Reading substitutions in a nanobody against a Dyella DUF2188 protein

The target is a DUF2188 domain-containing protein from an unclassified Dyella, possibly just one domain of it: MLIIDIPFAPDRGAHWTIAIGRERRRSFASRQDAIQFAADEAERIQRIENRSVVINIEGADGLWRPFRTSLESIT

The starting nanobody is: QVQLQESGGGLVQAGGSLRLSCAASGTISGIAMTGWYRQAPGKEREFVAAIYKTGKTRYADSVKGRFTISRDNAKNTVYLQMNSLKPEDTAVYYCAVFIEKPSGFDVETYWGQGTQVTVSS

Folding the sequences together gives this model.
């Protein structure tokens, strides 16, 4: 199972940086673009590699919530 | 629609203290998080501290135990108390506010113009 974390606020460079596995990093100027890329990439990984992917998104309250490849909440 | 005014920067000796202020005006009811970032010459802007609307706080490892973020809701002002200042803390400090859009995916960001902090050895 692969986990992708998306924070609420940017970090370095005023960008949202996400990691996909150990070697892939992408930076985005908007959080929406980071989330959309993570969702698209998770769908591709599940379809092509037959691996489960969970997207953890930090909400406005500072709490992390998990979503599946279609951004469907697990909880 | 959000205007931010930072203040409180200046020149201070190492080991000294400063308190930065970030006063927000305009359409402020939607602010989910207010943060402080800093940028030293030739470096990327980096996260320093944040306070969520819920009161939860977060700090960069480099400032934990030395910096404290707080909020005065009556004044719509967020403060950064900076103690035990080091020359490495020299930077322009920016206030930022983050407003969650209704979709829950988009975040609208507003930045202040910055205030200079210079820590001499």
């Amino acid at each position: 199972m692969l986990i992708i974390d998306i924070p609420f606020a940017p970090d370095r460079g005023a960008h949202w940086t996400i990691a996909i596995g150990r070697e892939r990093r992408r930076s985005f100027a908007s959080r929406q673009d980071a989330i959309q890329f993570a969702a698209d990439e998770a769908e591709r990984i599940q379809r092509i590699e037959n691996r489960s992917v969970v997207i953890n998104i930090e909400g406005a309250d500072g709490l992390w919530r998990p979503f599946r490849t279609s951004l469907e909440s697990i909880t | 629609q959000v205007q931010l005014q930072e203040s409180g920067g200046g020149l201070v000796q190492a080991g000294g203290s400063l308190r930065l202020s970030c006063a927000a005006s305009g359409t402020i009811s939607g602010i989910a998080m207010t943060g402080w970032y800093r940028q030293a010459p030739g470096k990327e802007r980096e996260f320093v501290a944040a306070i969520y609307k819920t009161g939860k706080t977060r700090y960069a490892d480099s400032v934990k135990g030395r910096f404290t973020i707080s909020r005065d809701n009556a004044k719509n002002t967020v403060y950064l108390q900076m103690n035990s200042l080091k020359p490495e803390d020299t930077a322009v400090y920016y206030c930022a506010v983050f407003i969650e859009k209704p979709s829950g995916f988009d975040v609208e960001t507003y930045w202040g113009q910055g205030t200079q902090v210079t820590v001499s050895s």

The site includes the target's loop from Phe8 to Ala14, nearby Trp16, a helix bearing Arg31 and Ile35, and two strands joined by a turn at Ala60 and Asp61. Residues are numbered sequentially along each chain, without an antibody numbering scheme. All structures and outcomes here are computed predictions, and real binding may differ. Each design alters the best design so far and is compared with it.

Q: The binder's Ala32 and Glu100 lie against target Phe8 and Ala60, Val107 meets Phe8, Trp16 and Arg31, and Ile99 has no stable partner. What follows from A32P, I99K, E100D and V107I?

A: The predicted effect is neutral, and the starting design stays. Pro32 and Ile107 keep the old partners, while the shorter Asp100 loses Ala60. A few contacts elsewhere also lapse, so gains and losses may cancel.

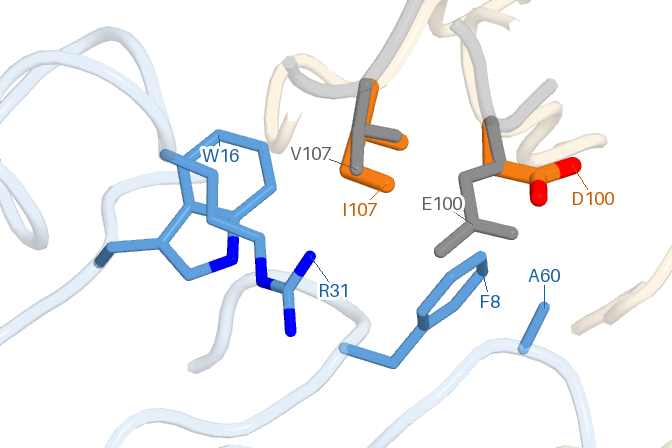
V107I and E100D beside Phe8, Trp16, Arg31 and Ala60, with old side chains gray, new ones orange and target residues blue. Only one of the repeated predictions is pictured each time, with dashes for its possible hydrogen bonds; only those that persist from model to model count as bonds in the text.

Q: Binder Lys56 hydrogen bonds to the target's Gly62 backbone, and Gly104 to Arg31. Phe98 covers Phe8, Ala9 and Pro10, and Asp106 touches Gln32. What do K56Y, F98S, G104P and D106G do?

A: The design is expected to be a much weaker binder, with no reliable placement on the target. Serine cannot cover a hydrophobic patch as phenylalanine does, and the proline and glycine may reshape CDR3, but no single cause is isolated.

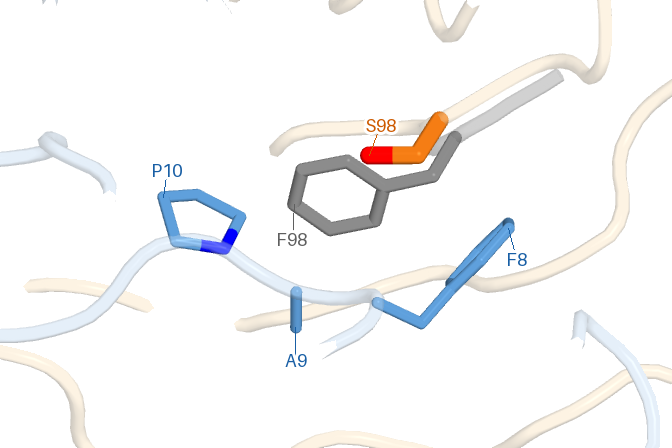
F98S with target Phe8, Ala9 and Pro10.

Q: Binder Met33 rests on target Phe8 and Ala9. Tyr52 hydrogen bonds to Glu58 and lies along Asp61 and Gly62. How do M33Q and Y52D fare?

A: They are expected to hurt badly, and the complex becomes uncertain. Glutamine brings a polar group to a nonpolar patch, while aspartate puts negative charge near Glu58 and Asp61. Either could be responsible.

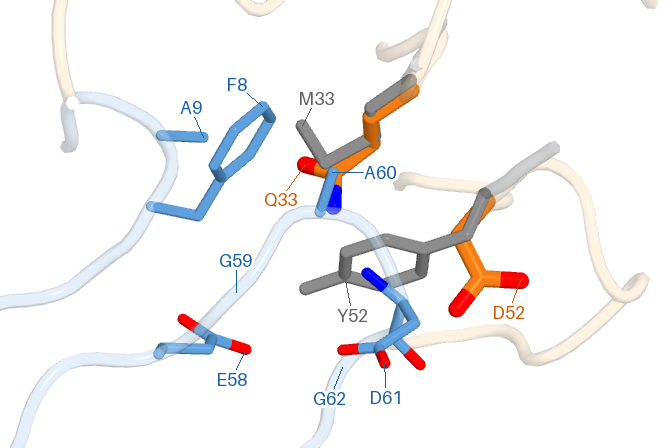
Y52D and M33Q with target Phe8, Ala9 and Glu58 through Gly62.

Q: What about V107I alone, where the binder's valine meets target Phe8, Trp16 and Arg31?

A: The modelled interface is about as good as before, so the edit is not kept. Isoleucine touches the same residues, suggesting room for an extra carbon but little reward for it.

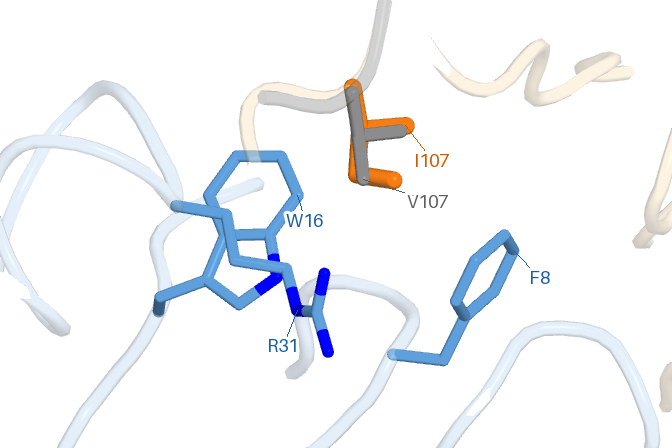
V107I with target Phe8, Trp16 and Arg31.

Q: And A32P alone, at the CDR1 alanine that touches target Phe8 and Ala60?

A: The modelled interface improves, making this the best design so far. Pro32 itself holds no lasting contact, but binder Tyr52 and Lys53 now reach Ala60, Lys53 through a backbone-to-backbone hydrogen bond. Binder Glu46 loses its salt bridge to Arg12. Proline restricts the backbone, so it may act indirectly by settling the neighboring loops.

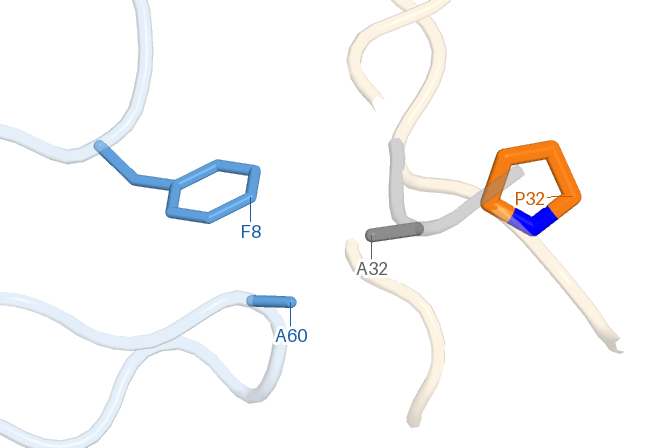
A32P with target Phe8 and Ala60.

Q: Binder Met33 contacts target Phe8 and Ala9, and Thr54 hydrogen bonds to the Asp61 backbone. What comes of M33I with T54N?

A: The predicted effect is negative. Asn54 preserves the hydrogen bond, whereas Ile33 trades Ala9 for Ala60. A branched side chain may fit here less well than flexible methionine, though the pair leaves that open.

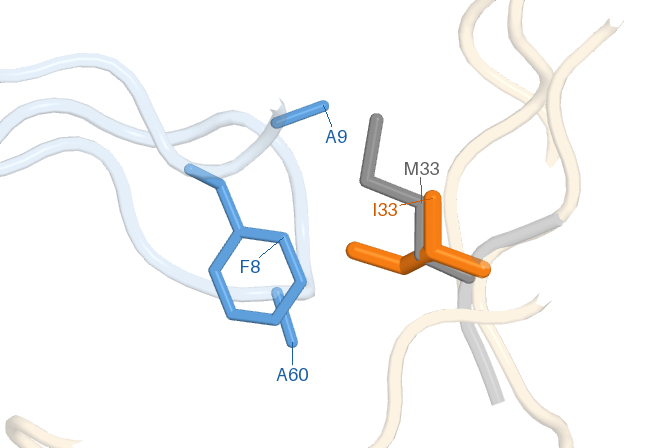
M33I with target Phe8, Ala9 and Ala60.

Q: Binder Tyr52 lines the target's Ala60 turn, Phe98 covers Phe8 through Pro10, Asp106 touches Gln32, and Thr109 grazes Trp16. What happens with Y52H, F98Y, D106E and T109L?

A: Predicted binding is far weaker, and no dependable arrangement emerges. Both rings become more polar, which may spoil their packing, but the other substitutions could contribute.

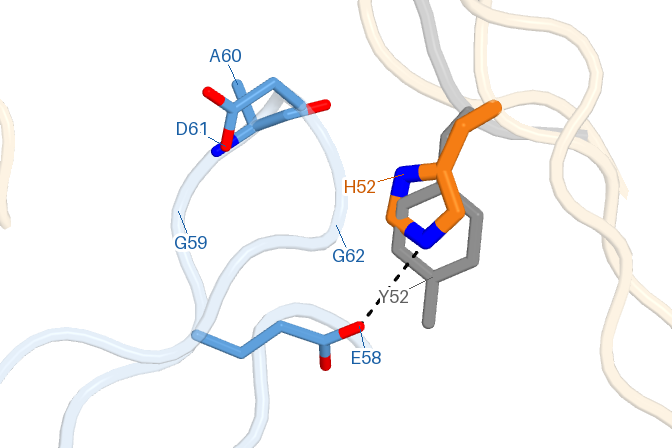
Y52H with target Glu58 through Gly62.

Q: Binder Phe98, Glu100 and Val107 all touch target Phe8, and Asp106 touches Gln32. What is the effect of F98W, E100K, D106N and V107N?

A: The modelled interface deteriorates sharply, leaving the nanobody's position unclear. A bulkier ring, a reversed charge and a polar amide arrive around Phe8 together, and any might disturb its hydrophobic surroundings.

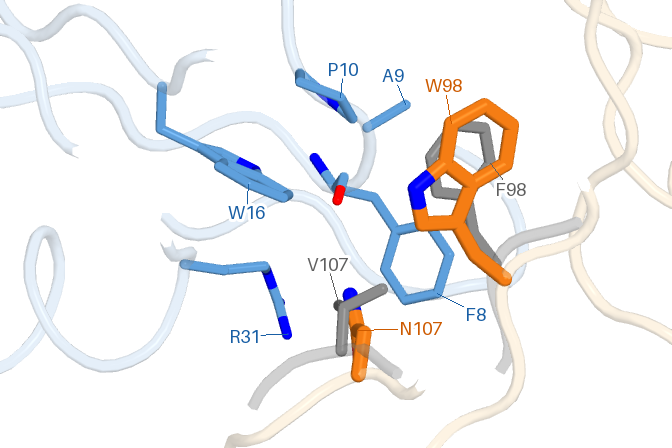
F98W and V107N with target Phe8, Ala9, Pro10, Trp16 and Arg31.

Q: Binder Tyr52 and Lys56 hydrogen bond to target Glu58 and Gly62 respectively, Asp106 meets Gln32, and Val107 meets Phe8, Trp16 and Arg31. Where do Y52V, K56E, D106N and V107T lead?

A: They give a design expected to bind much more weakly. Val52 retains only Asp61, Glu56 loses its partner, and Thr107 gives up Trp16 while hydrogen bonding to Arg31. Asn106 still meets Gln32. A new salt bridge from binder Arg58 to target Glu58 apparently cannot make up for the lost packing.

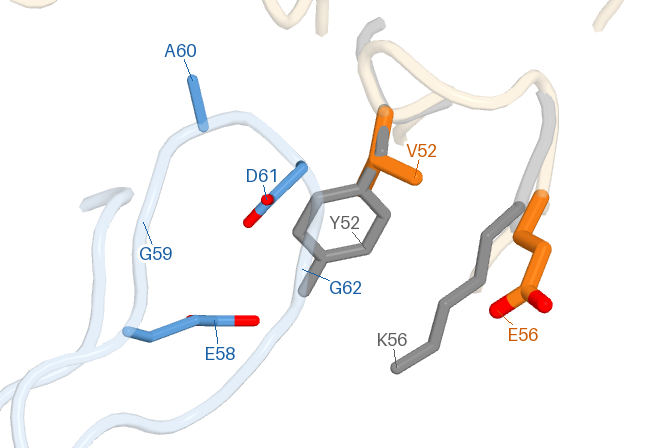
Y52V and K56E with target Glu58 through Gly62.

Q: Binder Tyr52 and Thr54 hold the target's Asp61 turn, while Phe98 and Val107 flank Phe8. How does the design respond to Y52R, T54F, F98W and V107D?

A: The predicted effect is strongly negative, without a trustworthy complex to inspect. Arginine might seem suited to the acidic turn, but any benefit is hidden among changes that include placing aspartate beside aromatic Phe8 and Trp16.

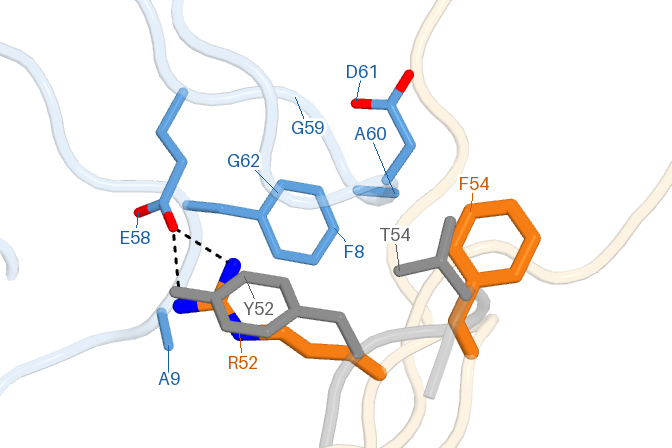
Y52R and T54F with target Phe8, Ala9 and Glu58 through Gly62.

Q: Binder Thr54 bonds to the target's Asp61 backbone, Glu100 touches Phe8, Phe105 lies against Ile35, Ile57 and Phe67, and Asp106 meets Gln32. What do T54E, E100I, F105M and D106N bring?

A: The set is expected to hurt greatly, and the binding arrangement is unresolved. Glu54 could repel Asp61, and methionine may fill the hydrophobic patch less well than a ring. Neither idea is tested separately.

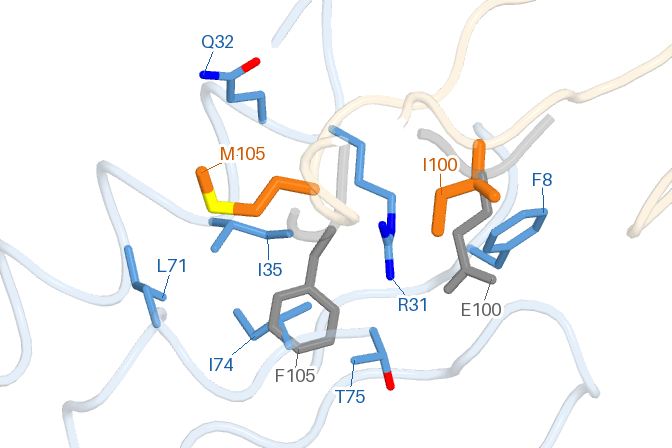
F105M and E100I with target residues including Phe8, Arg31, Ile35 and Leu71.

Q: Binder Lys53 touches target Ala60 and Asp61, sharing a backbone hydrogen bond with Ala60, and Glu100 touches Phe8. What results from K53W and E100Y?

A: A much weaker binder is expected. Tyr100 reaches both Phe8 and Ala60, but Trp53 only skims the turn and the backbone bond disappears. Binder Phe105 also loses Ile57. The large rings may crowd the turn.

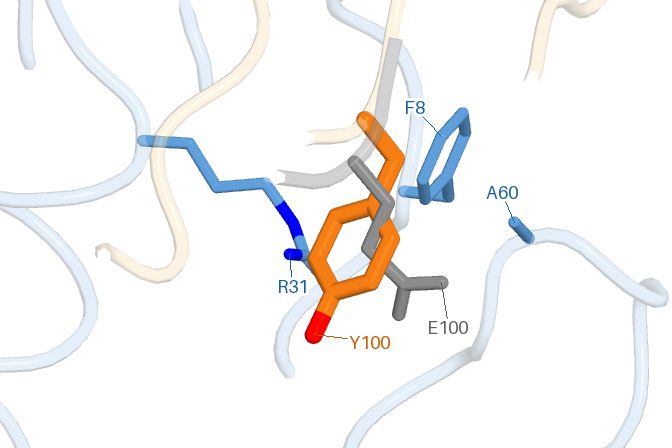
E100Y with target Phe8, Arg31 and Ala60.

Q: Binder Gly104 currently has no stable contact, and Val107 meets target Phe8, Trp16 and Arg31. How do G104I and V107I turn out?

A: They are expected to help, and both join Pro32 in the best design so far. The Ile104 backbone hydrogen bonds to Arg31, and Ile107 keeps valine's partners, though Asp106 leaves Gln32. Since V107I alone was neutral in the starting design, Ile104 is the likelier source of the gain, perhaps by steadying a loop that glycine left flexible.

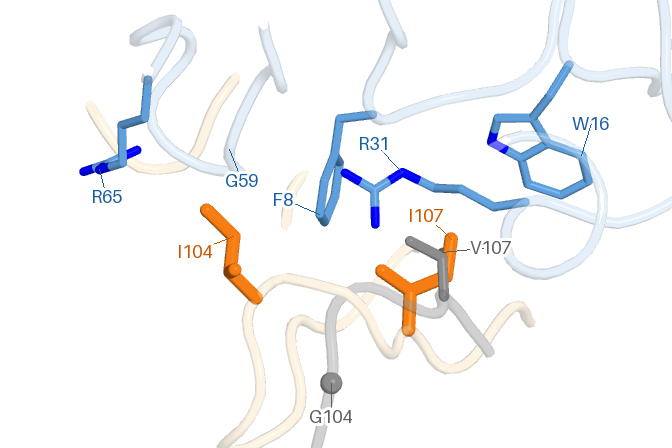
V107I and G104I with target Phe8, Trp16, Arg31, Gly59 and Arg65.

Q: Binder Tyr52 hydrogen bonds to target Glu58, and Thr54 to the Asp61 backbone. What changes with Y52F and T54N?

A: Predicted binding is essentially unchanged, and neither is kept. Phe52 preserves the ring's packing, Asn54 preserves the backbone bond, and binder Arg58 forms a salt bridge with Glu58. That bridge may compensate for the missing hydroxyl.

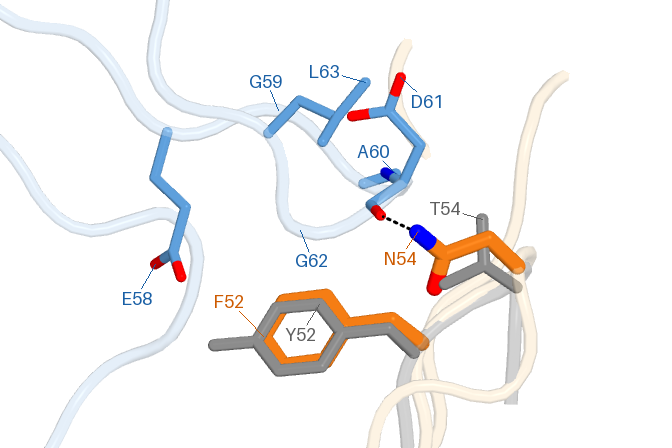
Y52F and T54N with target Glu58 through Leu63.

Q: Binder Tyr52 bonds to target Glu58, Lys53 to the Ala60 backbone and Lys56 to the Gly62 backbone, while Pro102 has no regular partner. What do Y52F, K53S, K56R and P102R do?

A: This is expected to be a stronger binder, and all four are carried forward. Ser53 keeps the backbone bond and adds one from its hydroxyl to the Ala60 backbone. Phe52 still lines the turn, Arg56 only brushes it, and Arg102 makes no lasting contact. Binder Arg58 pairs with target Glu58, and Ile104 gains Ile57 and Glu58. Serine's close fit is a plausible contributor, but it is not isolated.

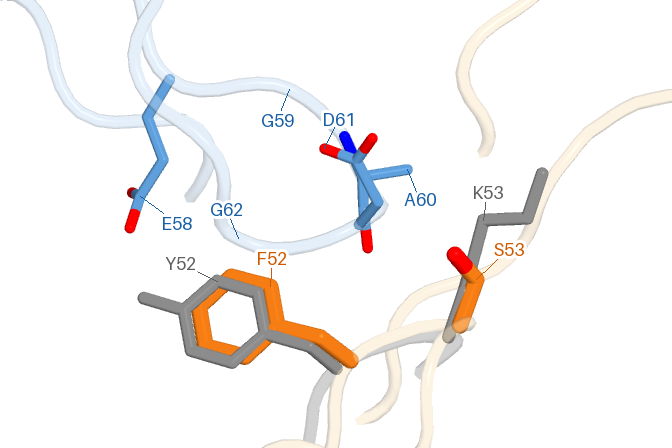
Y52F and K53S with target Glu58 through Gly62.

Q: Binder Met33 still rests on target Phe8 and Ala9. What does M33I do by itself?

A: The modelled interface deteriorates greatly. Isoleucine again swaps Ala9 for Ala60, and this time the substitution stands alone. Hydrophobicity seems insufficient here, with methionine's unbranched reach probably mattering too.

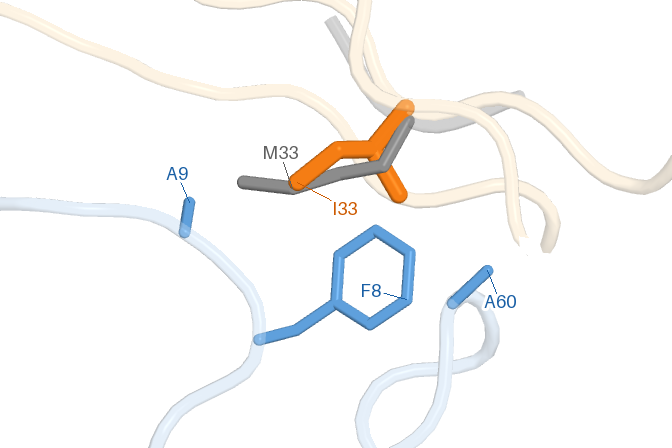
M33I with target Phe8, Ala9 and Ala60.

Q: Binder Thr54 bonds to target Asp61, Arg56 skims the turn, Glu100 touches Phe8 and bonds to the Ala60 backbone, and Thr109 grazes Trp16. What follows T54N, R56K, E100G and T109V?

A: The predicted effect is heavily negative. Asn54 keeps its bond, and Lys56 and Val109 remain marginal. Gly100 loses glutamate's contacts, and Ile104 slips from Glu58 and Gly59. Removing the side chain at 100 is the likeliest cause, possibly loosening CDR3 as well.

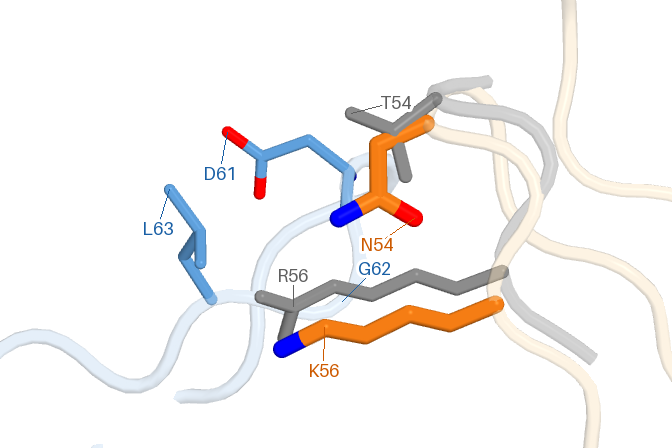
T54N and R56K with target Asp61, Gly62 and Leu63.

Q: Binder Arg56 skims the target's turn, Arg58 pairs with Glu58, Phe98 covers Phe8 through Pro10, and Ile104 meets Ile57 through Gly59, Arg65 and Phe67. How do R56N, R58N, F98L and I104L fare?

A: They are expected to hurt substantially. The salt bridge goes, Leu98 misses Pro10, and Leu104 keeps Ile57, Phe67 and its bond to Arg31 but loses the rest. Asn56 remains peripheral. Several losses probably add up.

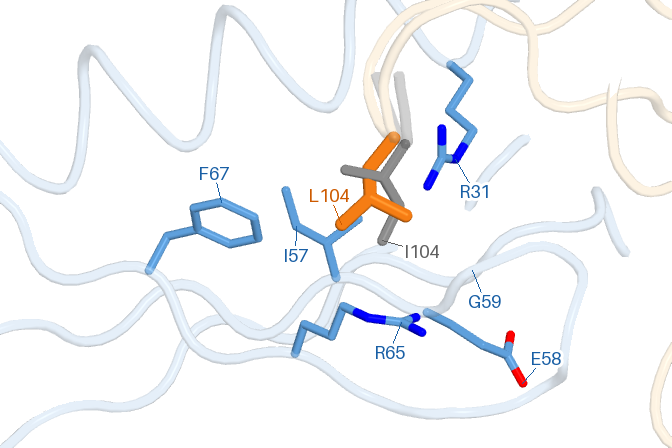
I104L with target Arg31, Ile57, Glu58, Gly59, Arg65 and Phe67.

Q: Binder Phe52 lies against target Glu58, Ala60, Asp61 and Gly62. What does F52Y do?

A: The predicted effect is negligible, and phenylalanine stays. Tyrosine regains its hydrogen bond to Glu58 while binder Arg58 loses its salt bridge, suggesting that these are alternative ways to satisfy the same carboxylate.

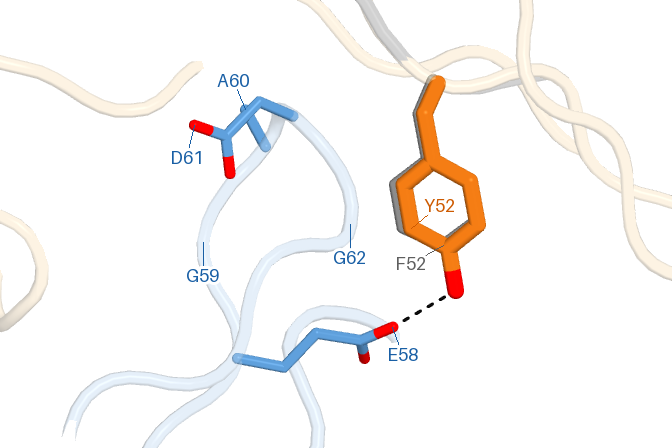
F52Y with target Glu58 through Gly62.

The best design overall carries A32P, Y52F, K53S, K56R, P102R, G104I and V107I. It has a confidently modelled interface and is expected to be a much stronger binder than the start. Its sequence is: QVQLQESGGGLVQAGGSLRLSCAASGTISGIPMTGWYRQAPGKEREFVAAIFSTGRTRYADSVKGRFTISRDNAKNTVYLQMNSLKPEDTAVYYCAVFIEKRSIFDIETYWGQGTQVTVSS

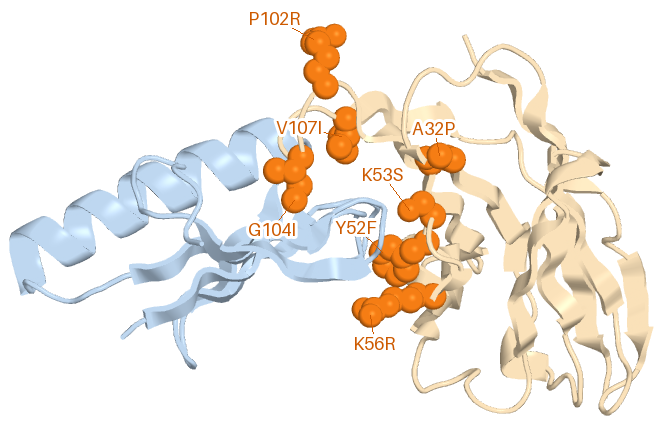
The final complex, with the target pale blue, the binder pale orange and side chains that differ from the start as orange spheres.

The predictions favor nonpolar cover for the target's Phe8 region: methionine at binder position 33, phenylalanine at 98, and valine or isoleucine at 107. Isoleucine at 104 and phenylalanine at 105 cover the surface around target Ile57 and Phe67, while framework Tyr37 and Arg45 hydrogen bond to the backbone at Pro10 and Gly13.

At the target's acidic turn, they favor phenylalanine or tyrosine at binder position 52, with tyrosine or Arg58 supplying a partner for target Glu58. Ser53, Thr54 and Glu100 offer hydrogen bonds to the turn's backbone, and proline at 32 appears to help indirectly.

The clearest substitution to avoid is isoleucine at 33. With less certainty, because the edits came in groups, the predictions also disfavor replacing Phe98 or Phe105, putting polar residues at 107, adding acids or bulky rings beside the turn, and removing the side chain at 100.